# Antibody mutations against a DUF1871 protein

The target is a DUF1871 domain-containing protein from Bacillales.

Target sequence: MNTAEMNTQLVLLLKKWDPFKVGPNHYDTEIADVIQATHSTEDSKHLAGAIQHIYEFSFEEFIPFIHCEVIAEKLLHIKNQASCSL

Starting antibody Fv, numbered sequentially along each chain: VH: QVQLVQSGAEVKETGESLNISCKVSGNVPTRFSVSWVRQMPGNGLEWMGRIQLEHSITNYRPSFQGHVTISADKSTSTAYLQWRSLKASDTAMYYCARLRVEVFPGQIRFTPDGIWGQGTMVTVSS VL: EIVMTQSPLTLPVTPGAPASISCRSSQSVEDYFGINYLDWYLQKPGQSPQLLIYLASYRDSGVPDRFSGSGSGTDFTLKISRVEAEDVGVYYCMQRHEGFDFGQGTRLEIK

Folding the sequences together gives this model.
């Protein structure tokens, strides 16, 4: 899986996540930032913290860290599958 | 340069409805949040709930949920605190404030603004 | 909901003397990156609250350097090195890690 295909899978995952119940089309900036964070870390807790900071800062609303951990683990799973397919 | 300007003092009777306002003036960010804070006579500050103006994302302290309604009009950058039926225990000073949830990612020097309205005194008599 | 407990609740101070106010939270207000979401406010008589310290230790713009904040996790302190008459009022700590919770306040009085 190349980087473009991996990013497509990451976007598809993040578009399903509507933590503030505002509709899935309201997160394009945040999704882009999360994809960049996903490429820069292998640690699910670090990525969860980054997701929490990105969404909470952008929407000025709290998200439980545990919800961000669930998403971070799924994102890293996709990334690890792309890396291991050699 | 951002200011929070609240509506004037209110004297009401139990059972009446009330809507008080908090207007945000100046260059308002699109996702500006307003919190409502109650201060009962002789008591401390109590966060009631908040609203993010662009998307009307609301969050309430559980003890206030169902007792007040927080809403906004983003075209006028105004937040509202509303009662359908006032009780004598609603007598208090009510502040609106910008209480930020998070800091700017990667920069801990971001100041949370610390902006408060002047307060709205609400007096409810039986 | 995080319970914020301040001590003392009333603090009479001689002008020019130091003052210290404690704030303790029922759970940590520190995030994974070590940022402590603890602010200090002053409400002067007849005024709205005003921010003094944010993120445990950073002074807001225009706040005199005689005010300092410290602490982490669950234990925080506000110090005033030399109390002045203009410092009279009620001091609140507030957490913003999960929701918003104020301490009960510390009334600083000149004696």
């Amino acid at each position: 899986m190349n980087t473009a295909e991996m990013n497509t899978q990451l976007v598809l995952l993040l578009k399903k996540w509507d933590p503030f119940k505002v509709g899935p089309n309201h997160y394009d900036t945040e999704i882009a930032d999360v994809i960049q964070a996903t490429h820069s870390t292998e640690d699910s807790k670090h990525l969860a913290g980054a997701i929490q900071h990105i969404y909470e800062f952008s929407f000025e609303e709290f998200i439980p860290f545990i919800h961000c951990e669930v998403i971070a683990e799924k994102l890293l799973h996709i990334k690890n599958q792309a890396s291991c397919s050699l | 340069q951002v200011q929070l300007v609240q509506s004037g003092a209110e004297v009401k009777e139990t059972g009446e409805s009330l809507n008080i306002s908090c207007k945000v003036s100046g260059n308002v960010p699109t996702r500006f949040s307003v919190s409502w804070v109650r201060q009962m006579p002789g008591n401390g500050l109590e966060w009631m709930g908040r609203i993010q103006l662009e998307h009307s994302i609301t969050n309430y302290r559980p003890s206030f949920q169902g007792h007040v309604t927080i809403s906004a009009d983003k075209s006028t950058s105004t937040a509202y605190l509303q009662w359908r039926s006032l009780k004598a225990s609603d007598t208090a000073m009510y502040y609106c404030a910008r209480l930020r949830v998070e800091v700017f990612p990667g920069q801990i020097r971001f100041t949370p603004d610390g902006i408060w309205g002047q307060g709205t005194m609400v007096t409810v008599s039986s | 909901e995080i319970v914020m407990t301040q001590s003392p609740l009333t603090l009479p101070v001689t002008p020019g003397a130091p003052a210290s106010i404690s704030c303790r939270s029922s759970q940590s207000v520190e995030d994974y990156f070590g940022i402590n979401y603890l602010d200090w406010y002053l409400q002067k008589p007849g005024q709205s609250p005003q921010l003094l310290i944010y993120l445990a230790s950073y002074r807001d713009s225009g706040v005199p350097d005689r005010f300092s904040g410290s602490g982490s996790g669950t234990d925080f302190t506000l110090k005033i090195s030399r109390v002045e008459a203009e410092d009279v009022g009620v001091y609140y700590c507030m957490q913003r890690h999960e929701g918003f919770d104020f301490g009960q306040g510390t009334r600083l009085e000149i004696k």

All structures and binding outcomes here are computed predictions, not measurements.

## VH Ser33→Arg and Arg98→Thr

What happens when CDR-H1 gains an arginine and CDR-H3 loses one? Predicted binding is far weaker than for the starting design, the current lead. There, Ser33 hydrogen-bonds to target Glu60 and Arg98 forms a salt bridge with it. The variant has no reliable pose, but crowding and lost charge pairing are plausible causes.

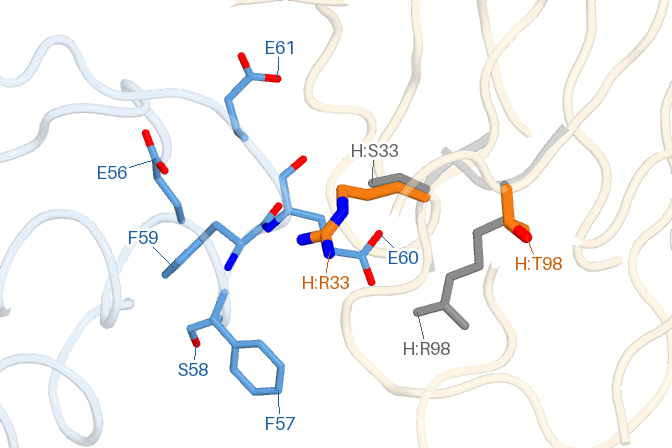
VH Ser33→Arg and Arg98→Thr overlaid near target Glu56 to Glu61, with old side chains gray, new ones orange and target residues blue. Throughout, dashed lines are the polar contacts of just the one model drawn; a bond that most other predictions lack is treated as absent in the text.

## VH Ser33→Arg and Arg98→Ser

What if serine takes position 98 instead? This pair is also predicted to weaken binding greatly, leaving the pose uncertain. Like threonine, serine cannot form a salt bridge with target Glu60. Both variants contain Arg33, so neither separates the two positions.

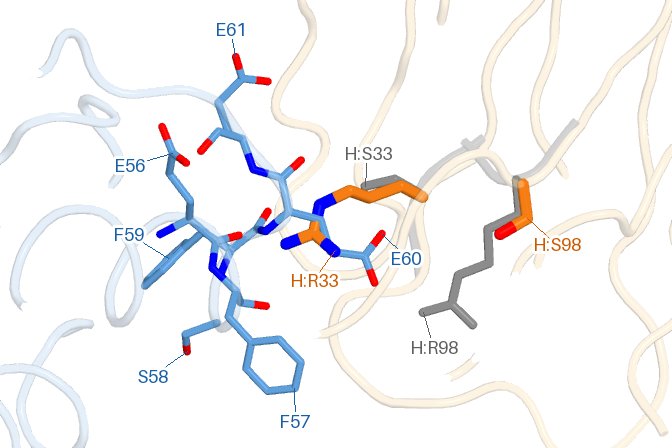
VH Ser33→Arg and Arg98→Ser overlaid near target Glu56 to Glu61.

## VL Asp31→Tyr

How does a ring fare at this CDR-L1 position? Predicted binding is weaker. Asp31 hydrogen-bonds to target His53, whereas tyrosine bonds to that residue's backbone and to target Gln52, which it also rests against. Its bulk may shift the interface: VL Tyr32 loses target Asp43 and Lys45, and VH Arg31 loses its bond to the backbone of target Ser58.

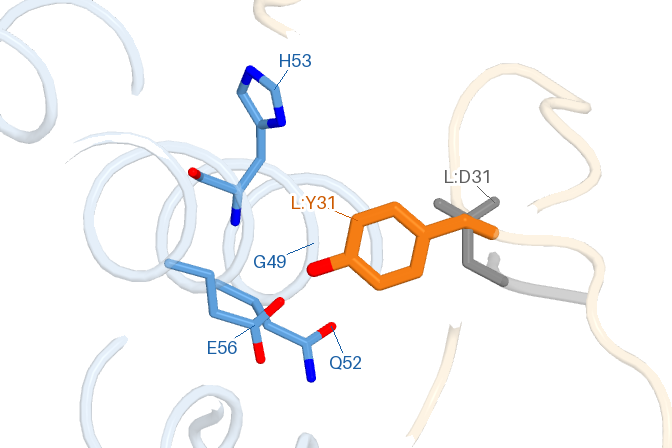
VL Asp31→Tyr beside target Gly49, Gln52, His53 and Glu56.

## VH Ile57→Asp and Arg98→Lys

What do an acid in CDR-H2 and a different base in CDR-H3 do? Together they are predicted to weaken binding sharply, and no dependable pose emerges. Ile57 lies against target Phe20, Val22 and Glu61, where aspartate would meet nonpolar groups and a like charge. Lysine keeps the positive charge but may not reproduce arginine's bridge to target Glu60.

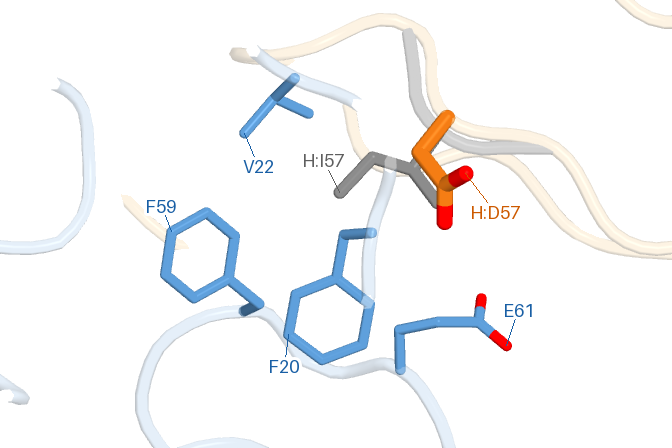
VH Ile57→Asp overlaid near target Phe20, Val22, Phe59 and Glu61.

## VH Val103→Met

Does a longer side chain here in CDR-H3 matter? Predicted binding is essentially unchanged. Valine only grazes target Phe57, and methionine makes no lasting contact, suggesting a peripheral position. VL Tyr37 gains a hydrogen bond to target His53, but the current lead stays.

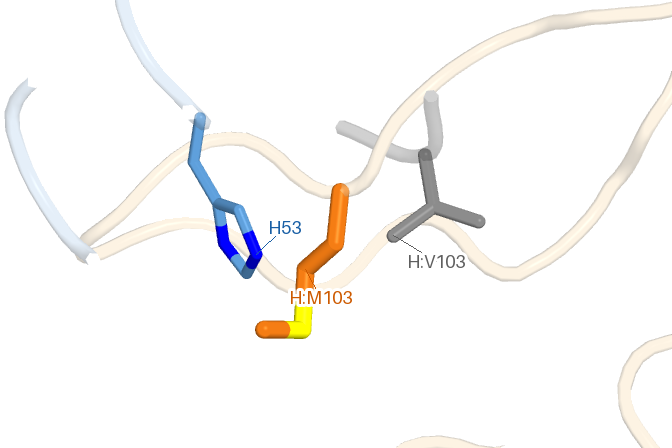
VL-facing target residue His53 with VH Val103→Met.

## VL Tyr32→Ile

What follows from replacing this CDR-L1 tyrosine with isoleucine? Predicted binding holds level, so the mutation is not kept. Isoleucine still lies against target Lys45 and His46 but lacks the hydroxyl that bonds to target Asp43. That bond seems dispensable, though a new one between VL Tyr37 and target His53 may compensate.

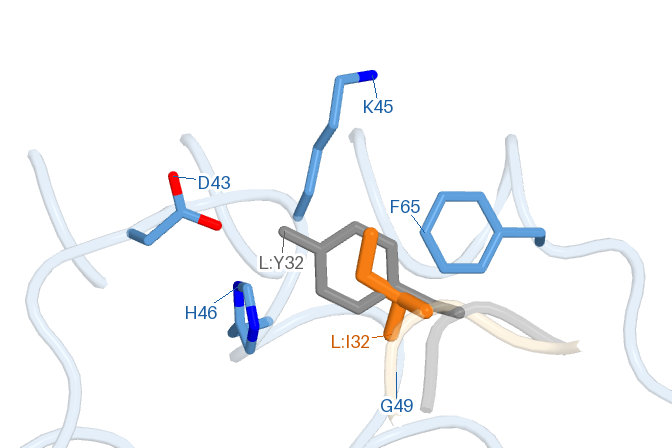
VL Tyr32→Ile beside target Asp43, Lys45, His46, Gly49 and Phe65.

## VH Arg50→Trp with VL Asp31→Glu and Tyr37→Gln

How do these changes in CDR-H2 and CDR-L1 combine? Predicted binding is much weaker, with no trustworthy pose. In the current lead, Arg50 bonds to the backbone of target Glu60 and forms a salt bridge with target Glu61, which neutral tryptophan cannot do. Asp31 bonds to target His53 and Tyr37 brushes it, so all three changes could contribute.

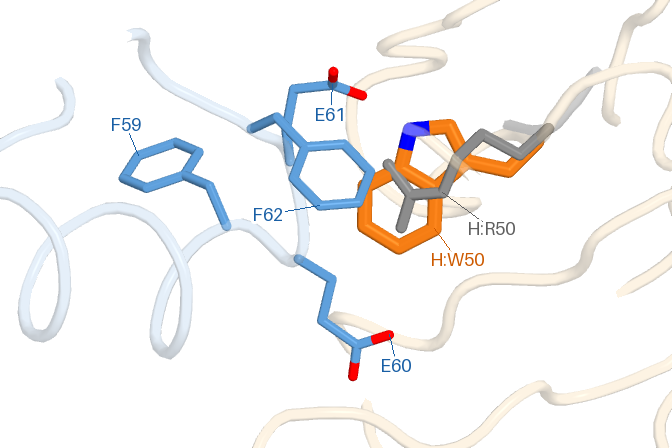
VH Arg50→Trp overlaid near target Phe59, Glu60, Glu61 and Phe62.

## VH His55→Phe

What does exchanging rings in CDR-H2 do? It is predicted to strengthen binding, and this variant becomes the current lead. Both rings sit against target Val22, His26 and Phe59, so phenylalanine probably suits this largely nonpolar patch better. The gain comes even though VH Ser33 loses its hydrogen bonds to target Glu60.

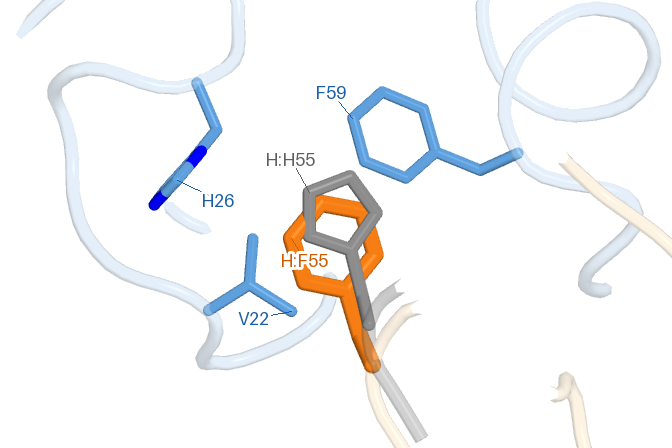
VH His55→Phe beside target Val22, His26 and Phe59.

## VH Arg100→Asp with VL Tyr32→Lys and Phe100→Tyr

What comes of altering CDR-H3, CDR-L1 and CDR-L3 together? The combination is predicted to weaken binding severely, and its pose is unresolved. Aspartate would turn Arg100's salt bridge with target Glu60 into repulsion. Lysine could repel target Lys45, where Tyr32 rests, and tyrosine adds a hydroxyl where Phe100 meets target Phe62. Their separate costs are unknown.

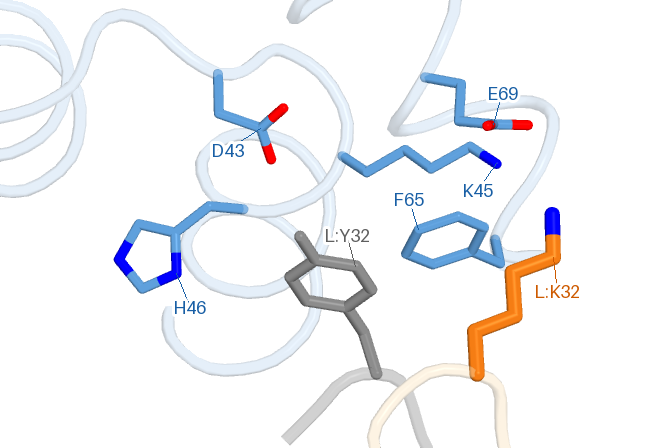
VL Tyr32→Lys near target Asp43, Lys45, His46, Phe65 and Glu69.

## VH Glu102→Ala, Phe104→Pro and Gly114→Asn

How does CDR-H3 respond to these replacements? Predicted binding is stronger, and all three join the current lead. Ala102 keeps glutamate's contacts with target Glu56 and Phe57 without placing a negative charge beside that acid. Pro104 retains phenylalanine's contact with target Phe57 but gives up His53, while VH Pro105 now also meets target Phe57. Position 114 has no lasting contact before or after. Relief of repulsion is a plausible explanation, but no mutation is tested alone.

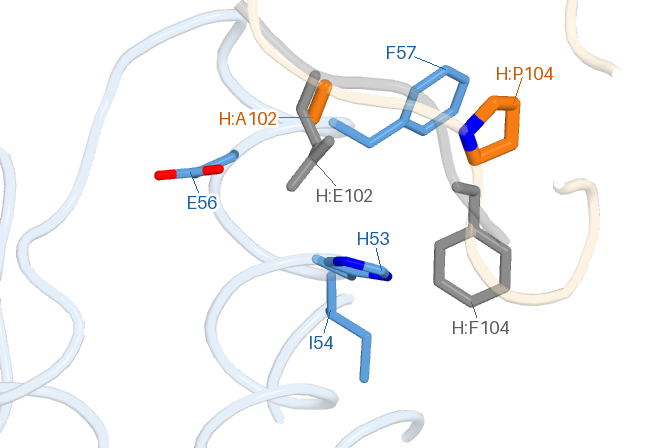
VH Glu102→Ala and Phe104→Pro beside target His53, Ile54, Glu56 and Phe57.

## VH Arg31→Ser and Arg50→Phe with VL Asp31→Ser

What happens when three charged residues turn neutral? Predicted binding is weaker. VH Ser31, in CDR-H1, keeps arginine's bond to the backbone of target Ser58 but loses that side chain and target Phe59. Phe50 lies against target Glu60, Glu61 and Phe62, without arginine's hydrogen bond or salt bridge. VL positions 31 and 37 both lose their bonds to target His53. The added packing apparently cannot offset these losses.

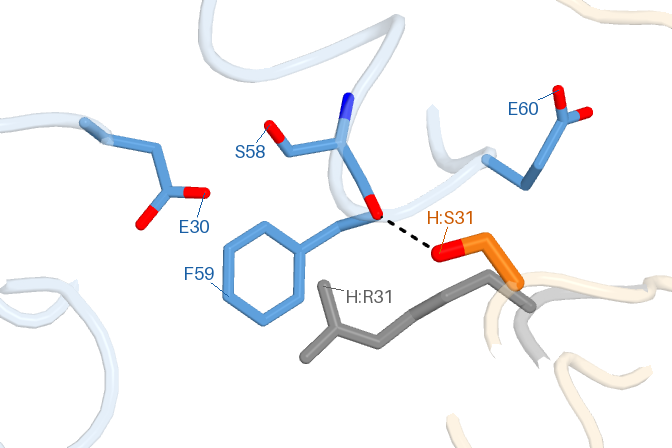
VH Arg31→Ser beside target Glu30, Ser58, Phe59 and Glu60.

## VL Asp31→Asn

Does swapping this acid for its amide matter? Predicted binding stays about the same, and aspartate is retained. Asparagine loses the hydrogen bond to target His53, as does VL Tyr37. These bonds therefore seem to contribute little, which points toward the VH mutations as the previous variant's problem.

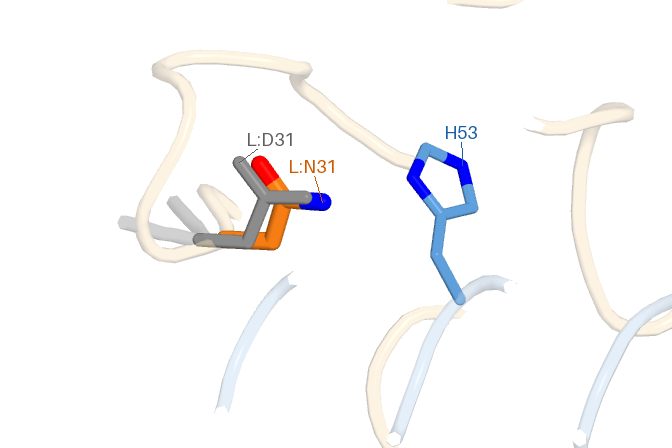
VL Asp31→Asn beside target His53.

## VL Glu30→Val and His97→Leu

What do nonpolar replacements in CDR-L1 and CDR-L3 bring? No clear change in binding is predicted, and neither is kept. Position 30 stays off the target, while leucine, like histidine, only skims target Phe62. Both probably lie too far out to matter much.

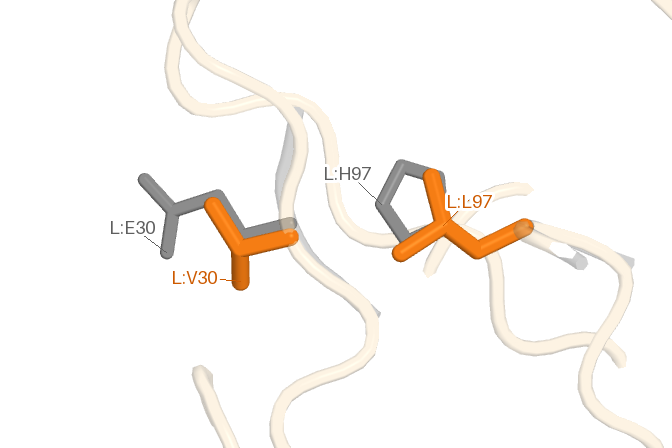
VL His97→Leu and Glu30→Val, with no target residue near enough to draw.

## VH Leu99→His and VL Phe33→His

How do histidines fare in CDR-H3 and CDR-L1? The pair is predicted to weaken binding. Phe33 covers target His46, Gly49, Ala50 and His53, but His33 loses the first of these, and VL Tyr32 loses its bond to target Asp43. VH position 99 also gives up a faint contact with target Glu60. A smaller, more polar ring may cover the helix less well, though either mutation could be responsible.

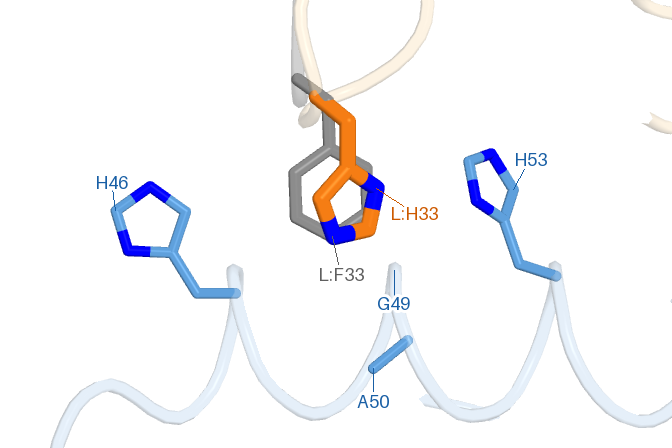
VL Phe33→His beside target His46, Gly49, Ala50 and His53.

## VH Ile57→Leu

Does moving the side chain's branch point make a difference? Predicted binding is comparable, so the current lead stands. Leucine keeps isoleucine's contact with target Glu61 but loses Phe20 and Val22, suggesting some latitude in how a nonpolar residue sits here.

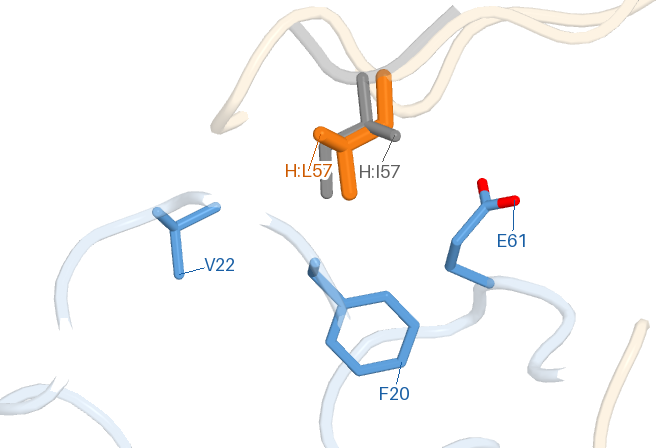
VH Ile57→Leu beside target Phe20, Val22 and Glu61.

## VH Ser33→Gly and Ile57→Leu

What if that leucine comes with glycine in CDR-H1? Predicted binding is stronger, and both mutations are kept. Ser33 only brushes target Glu60 in the current lead, whereas Gly33 hydrogen-bonds to it through the backbone. Leu57 now meets target Phe20 as well as Glu61, while VH Pro105 loses target His53 and Phe57. Since leucine alone changes little, glycine probably drives the gain, perhaps by making room for the acid or by working with leucine.

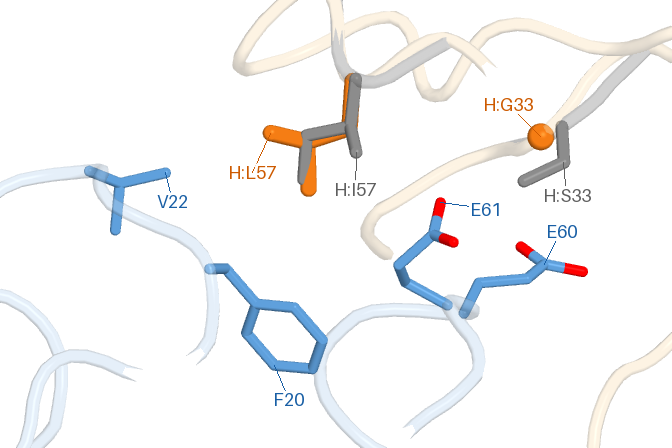
VH Ile57→Leu and Ser33→Gly beside target Phe20, Val22, Glu60 and Glu61.

## The final design

This last variant is the best overall, with predicted binding far stronger than at the start. It carries VH Ser33→Gly, His55→Phe, Ile57→Leu, Glu102→Ala, Phe104→Pro and Gly114→Asn.

Final sequence: VH: QVQLVQSGAEVKETGESLNISCKVSGNVPTRFGVSWVRQMPGNGLEWMGRIQLEFSLTNYRPSFQGHVTISADKSTSTAYLQWRSLKASDTAMYYCARLRVAVPPGQIRFTPDNIWGQGTMVTVSS VL: EIVMTQSPLTLPVTPGAPASISCRSSQSVEDYFGINYLDWYLQKPGQSPQLLIYLASYRDSGVPDRFSGSGSGTDFTLKISRVEAEDVGVYYCMQRHEGFDFGQGTRLEIK

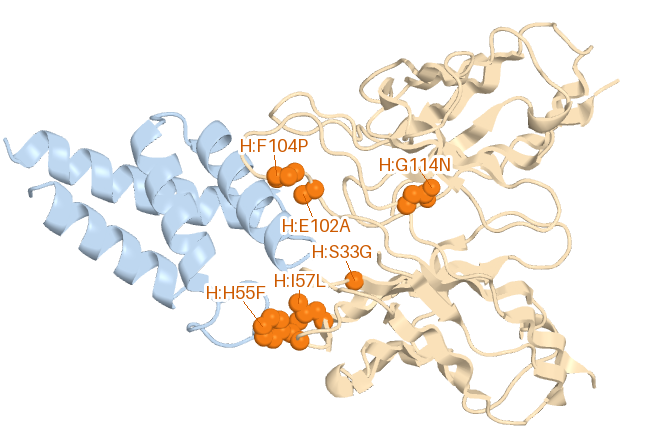
The final complex, with the target pale blue, the binder pale orange and mutated side chains as orange spheres.

## What this target wants

The predictions favor positive charge around target Glu60 and Glu61, supplied by VH Arg50, Arg98 and Arg100, with tiny VH Gly33 alongside. VH Arg31 adds a salt bridge to target Glu30.

They also favor nonpolar partners nearby: VH Phe55 against target Val22, His26 and Phe59, leucine or isoleucine at VH 57 near target Phe20, and compact, uncharged VH Ala102 and Pro104 against target Phe57. VH Val101 and VL Phe100 cover target Phe62, while VL Phe33 spans the helix from target His46 to His53.

The predictions argue against tyrosine at VL 31. From combined mutations, they more tentatively discourage replacing those arginines, enlarging VH 33, putting histidine at VL 33, or placing acids beside the target's glutamates.